Antibody replacements against a YxcD family protein

The target is a YxcD family protein from Alicyclobacillus, possibly a single domain of it: MFGRNRRDFELSEPDIADACCDFIANRLGCMPQDVLVQLTFSDEDGFGAEITVRGIREKPMQQLDLIDAIQEYVADRDRFRGGDSGVTHVELQFAEHRGVYAIVQFL

The starting antibody Fv, with heavy (H:) and light (L:) chains each numbered sequentially, is: VH: EVQLVESGGGLMRPGGSLKLSCAASGFTFSRSHMSWVRQTPEKRLEWVAYIMHNGSVTYYADTEKGRFTISRDNAKNTLYLQLSSLKIEDTAMYYCVRAIDDPFQPSYWGQGTSVTVSS VL: DIKMTQSPSSMYASLGERVTFTCKASQDIQNRLSWFQQRPGKSPKTLIYRANELEDGVPSRFSGSGSGQDYSLTISSLEYEDMGVYFCLQDYLFPWTFGGGTKLELK

Every structure and outcome here is a computed estimate of the interface, with no experiment behind it.

Our first trial, H:S56D + H:Y59M + L:R32M, ranks far worse than the starting design, which remains the template, our best so far. Residues without a prefix belong to the target: in the template, H:S56 hydrogen-bonds to D76, H:Y59 rests on V87, and L:R32 lies against L64 and forms a salt bridge with D68. The variant has no reliable pose. Putting an acid beside D76 and removing a positive charge beside D68 both look unfavorable, but we cannot separate the replacements.

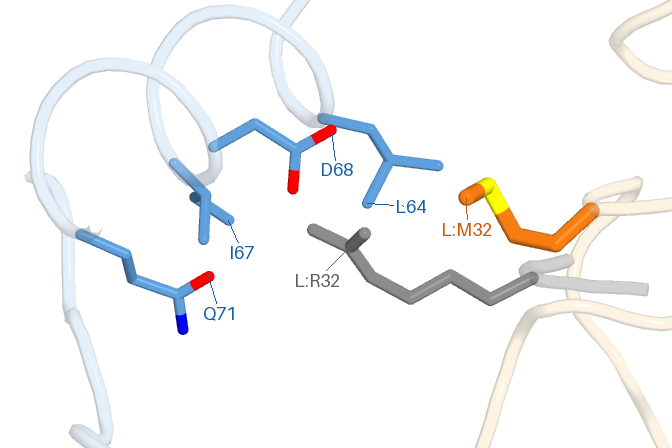
L:R32M near target L64, I67, D68 and Q71, with the old side chain gray, the new one orange and the target's residues blue. Only one of the repeated predictions is pictured each time, with dashes for its possible hydrogen bonds; some don't hold up in repeat predictions, and the text doesn't count them.

The second trial, H:F104Y in CDR-H3, is predicted to improve binding and becomes the template. The phenylalanine contacts F23, I24, R27, K59, M61 and D65. Tyrosine keeps only F23, I24 and R27, while H:V57 picks up D76. Its hydroxyl may suit the polar edge of this partly hydrophobic patch, though no new hydrogen bond appears to explain the gain.

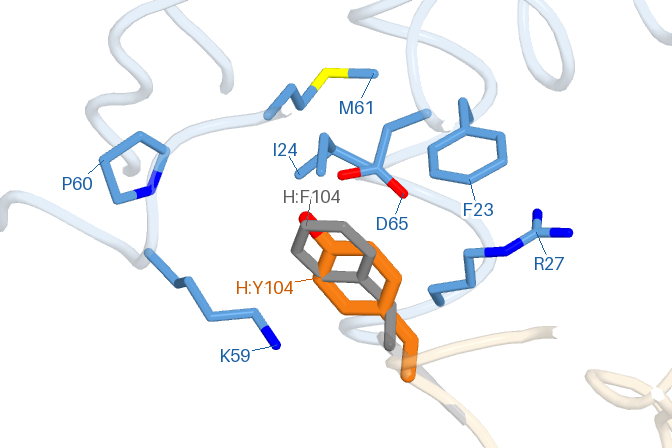
H:F104Y with target F23, I24, R27, K59, P60, M61 and D65.

With H:R31N in CDR-H1, the third trial, computed binding goes down. The arginine lies along N26 and G29, and its backbone hydrogen-bonds to N26. Asparagine bonds to the backbone of N26 but loses the packing, which may be the cost of a shorter side chain in this setting.

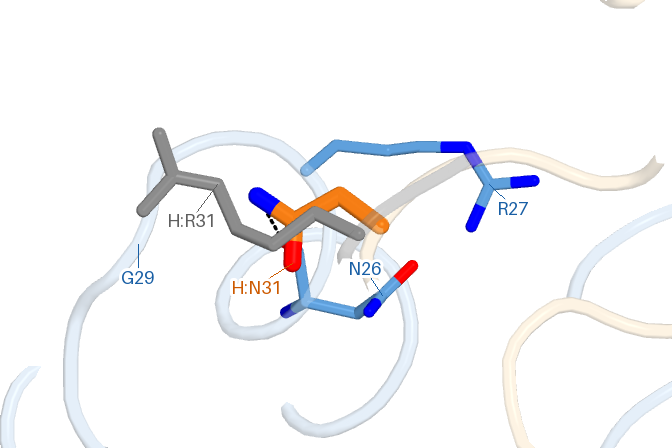
H:R31N with target N26, R27 and G29.

The fourth trial, H:H33P + H:Y59F + L:L93F, brings a large predicted loss. H:33 gives up a faint contact with R27, and H:V57 leaves D76. Yet the new phenylalanines settle against G86 and L107, at positions that only grazed the target before, and H:Y104 bonds to the backbone of K59. The contacts do not explain so large a drop; proline might distort CDR-H1.

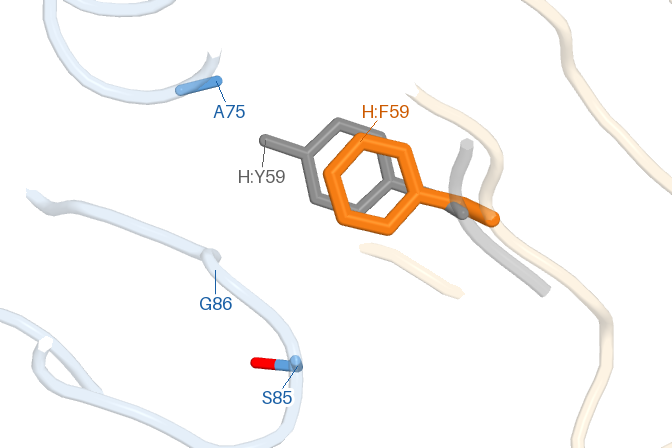
H:Y59F with target A75, S85 and G86.

In the fifth trial, H:Q105T ranks worse. The glutamine in CDR-H3 only brushes N26 and R27, and threonine makes no lasting contact. H:V57, in another loop, also loses D76, so the short, branched side chain may shift how the antibody sits.

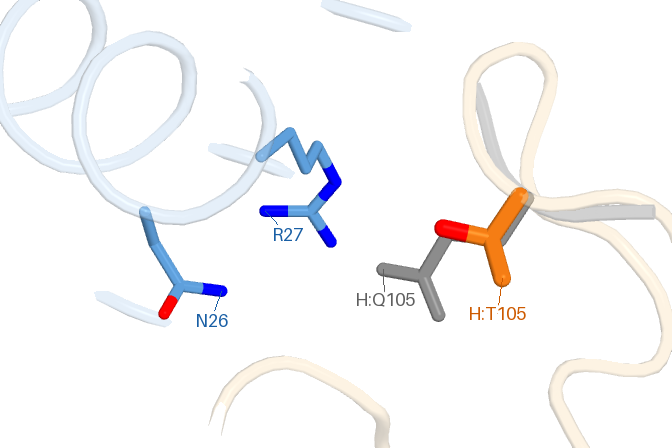
H:Q105T with target N26 and R27.

The sixth trial, H:Y59G + H:D101Y + L:R32L, is predicted to impair binding severely, and no dependable pose emerges. H:Y59 and H:D101 have only marginal contacts in the template. L:R32, however, lies against L64, bonds to its backbone and pairs with D68, and leucine can supply neither polar interaction. That makes it a plausible cause, though it again changes in company.

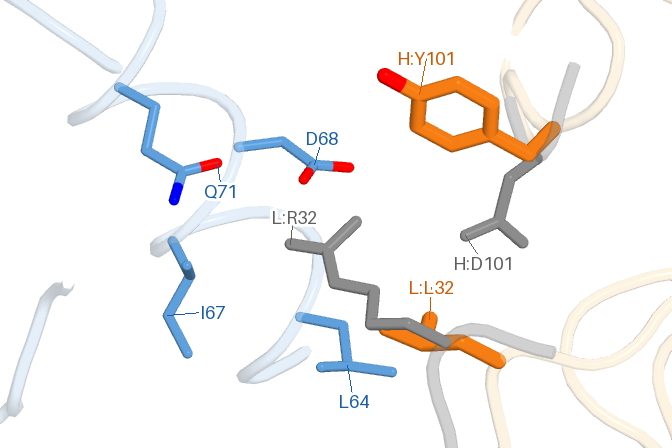
L:R32L and H:D101Y with target L64, I67, D68 and Q71.

H:Y59V alone, the seventh trial, gives a predicted loss. The tyrosine skims A75 and S85, and valine just reaches V87. Around it, H:H33 gains a hydrogen bond and packing with E72, and the backbone of H:S56 bonds to R81, but H:M52 loses D76 and H:V57 loses both A75 and D76. The ring may help hold CDR-H2 against the target helix, a role the new bonds apparently cannot replace.

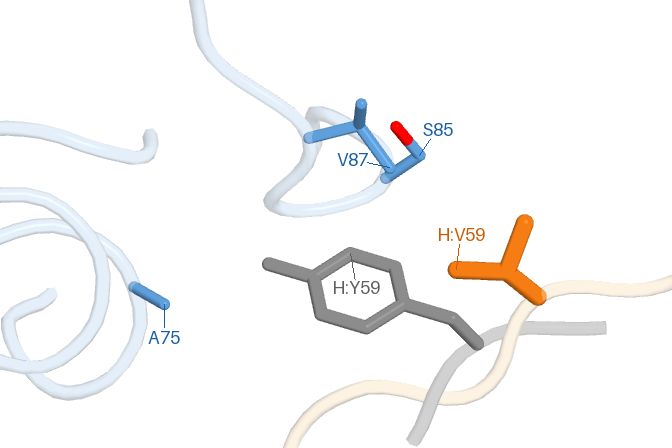
H:Y59V with target A75, S85 and V87.

Computed binding falls in the eighth trial, H:R31W + H:H33Y + L:F94H. Tyrosine at H:33 contacts and hydrogen-bonds to both R27 and E72, and H:Y104 bonds to the backbone of K59 and P60. Against that, tryptophan at H:31 lies on L28 and G29 and abandons N26, while histidine at L:94 loosens the contact with V87. Those losses may outweigh the added bonds.

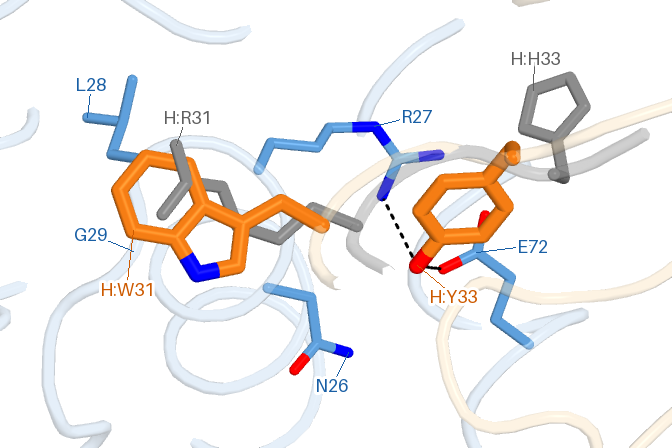
H:R31W and H:H33Y with target N26, R27, L28, G29 and E72.

The ninth trial, H:S30T + H:S56V + H:Y104F, ranks below the template. Phenylalanine recovers its broader footprint, and the backbone of H:P103 bonds to K59. But valine at H:56 cannot hydrogen-bond to D76, H:V57 loses that residue too, and H:30 slips away from N26. The result fits the earlier preference for tyrosine, and may also reflect a need for a polar partner at D76.

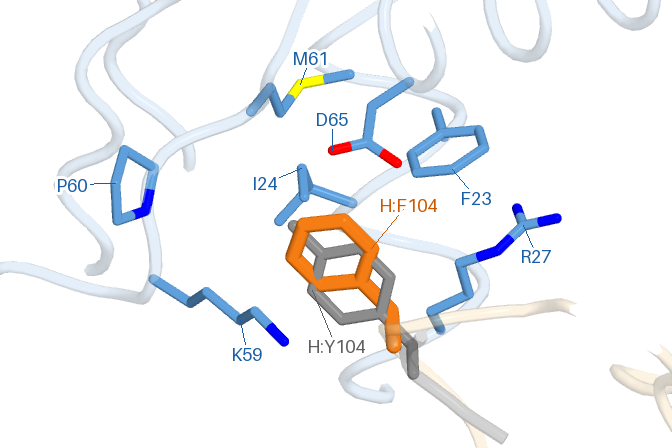
H:Y104F with target F23, I24, R27, K59, P60, M61 and D65.

For the tenth trial, H:M52R + H:H53G + H:Y104Q, computed binding drops steeply and the pose is uncertain. In the template, H:M52 lies across E72 and D76, H:H53 rests on N26 and hydrogen-bonds to it, and H:Y104 covers F23, I24 and R27. Arginine might seem suited to two acids, but any benefit is hidden in a variant that also removes two contacting rings.

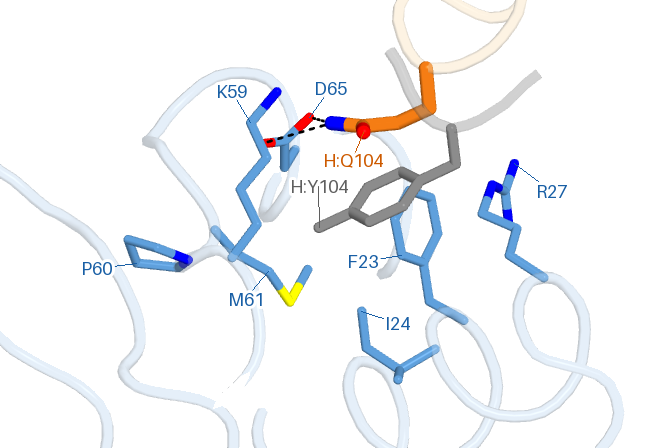
H:Y104Q with target F23, I24, R27, K59, P60, M61 and D65.

The eleventh trial, H:Y59F + H:Y104I + L:L93H, ranks far worse, with no trustworthy placement on the target. H:Y59 and L:L93 have only light contacts to lose, so suspicion falls on H:104. Isoleucine is hydrophobic but lacks a flat face to lay against F23, I24 and R27. This is an inference, since it is never tried alone.

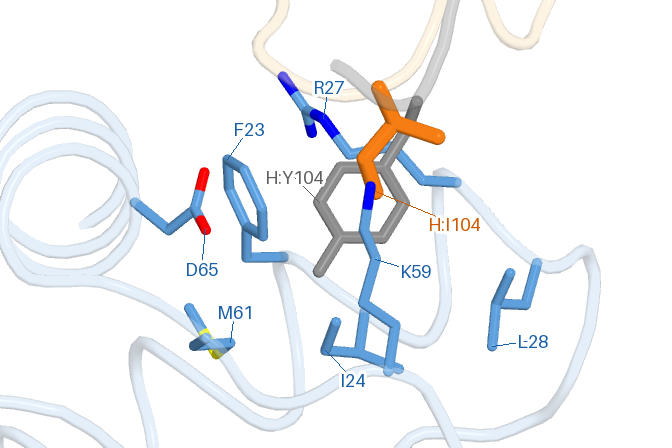
H:Y104I, laid onto the template's pose, with target F23, I24, R27, L28, K59, M61 and D65.

H:Y50W in CDR-H2, the twelfth trial, is predicted to impair binding. Neither ring keeps a stable contact with the target. H:H33 gains a hydrogen bond to E72 while H:V57 loses D76, suggesting that the extra bulk acts by moving its neighbors.

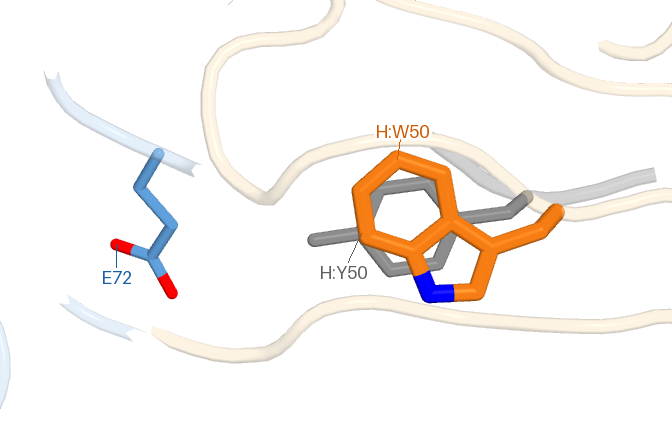
H:Y50W with target E72.

The thirteenth trial, H:R31N + H:H33N + H:S56R, yields a predicted gain and becomes the template. Arginine at H:56 turns the hydrogen bond with D76 into a salt bridge. Asparagine at H:33 bonds to E72, where histidine only grazed R27, and asparagine at H:31 both rests on N26 and bonds to its backbone. H:R31N ranked worse alone, so its partners may compensate for it or change its setting. Better pairing with the two acids is a reasonable explanation, but the credit belongs to the combination.

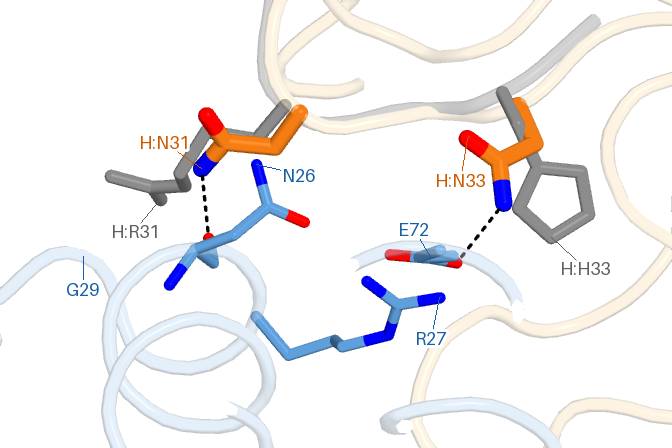
H:R31N and H:H33N with target N26, R27, G29 and E72.

In the fourteenth trial, H:S30Y + H:Y59F + L:R50S, computed binding goes down sharply, and the pose cannot be trusted. H:S30 is only in passing contact with N26, but H:Y59 now lies on G86 and V87 and hydrogen-bonds to the backbone of G86, which needs its hydroxyl. L:R50 rests on L64 and forms salt bridges with D65 and D68, which serine cannot do. Either loss could matter, as could the added bulk at H:30.

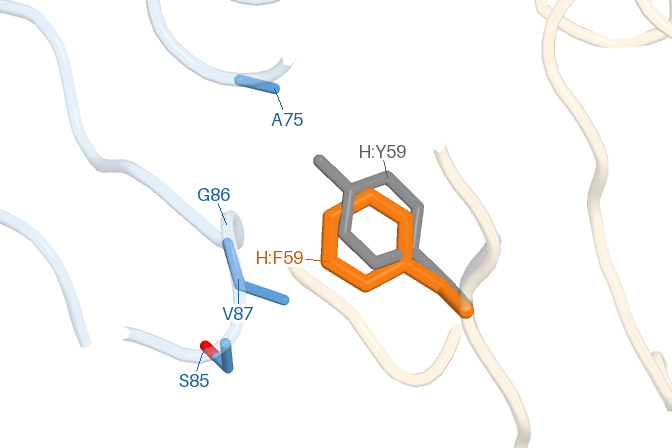
H:Y59F, laid onto the template's pose, with target A75, S85, G86 and V87.

The fifteenth trial, H:D101F + H:Q105T + H:P106K, ranks worse. Phenylalanine at H:101 only skims D68, as the aspartate does, threonine at H:105 keeps just a faint contact with R27, and H:106 stays off the target. Farther away, H:Y59 loses V87. With so little direct change, an altered CDR-H3 shape is one possible cause, and H:Q105T has already ranked worse alone.

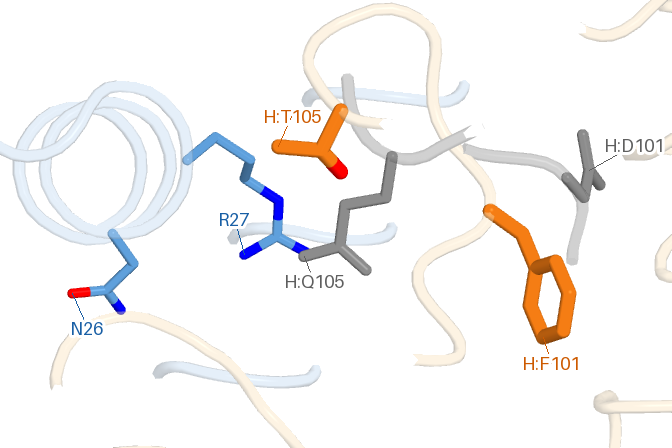
H:Q105T and H:D101F with target N26 and R27.

The best design is therefore that of the thirteenth trial, carrying H:R31N + H:H33N + H:S56R + H:F104Y. It ranks far better than the start, with a confidently predicted interface.

Its sequence is: VH: EVQLVESGGGLMRPGGSLKLSCAASGFTFSNSNMSWVRQTPEKRLEWVAYIMHNGRVTYYADTEKGRFTISRDNAKNTLYLQLSSLKIEDTAMYYCVRAIDDPYQPSYWGQGTSVTVSS VL: DIKMTQSPSSMYASLGERVTFTCKASQDIQNRLSWFQQRPGKSPKTLIYRANELEDGVPSRFSGSGSGQDYSLTISSLEYEDMGVYFCLQDYLFPWTFGGGTKLELK

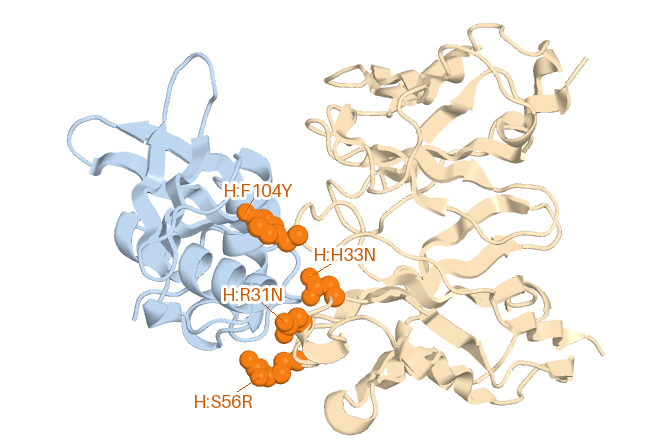
The whole final complex, with the target pale blue, the binder pale orange and side chains that differ from the start as orange spheres.

So what does this target want? On the helical patch of F23, I24 and R27, the predictions favor an aromatic ring at H:104, with tyrosine ahead of phenylalanine. Nearby, H:D102 supplies an acid for R27, and H:N31 and H:H53 supply polar partners for N26.

For the target's acids, the favored design offers positive charges and hydrogen-bond donors: L:R32 and L:R50 at D68, with L:R50 also reaching D65, H:N33 at E72, and H:N54 and H:R56 at D76. H:M52 and H:V57 provide nonpolar packing along E72, A75 and D76. Toward G86, V87 and H89, the design uses the aromatic side chains of H:Y59, L:F94 and L:Y92.

The predictions argue against valine at H:59, threonine at H:105 and tryptophan at H:50, each of which ranks worse alone. Less certainly, because the evidence comes from combinations, they discourage removing either light-chain arginine, giving up the ring at H:104, or facing D76 with an acid or a nonpolar side chain at H:56. They tend to favor designs that keep CDR-H2 seated on D76, and added hydrogen bonds elsewhere do not reliably make up for lost packing.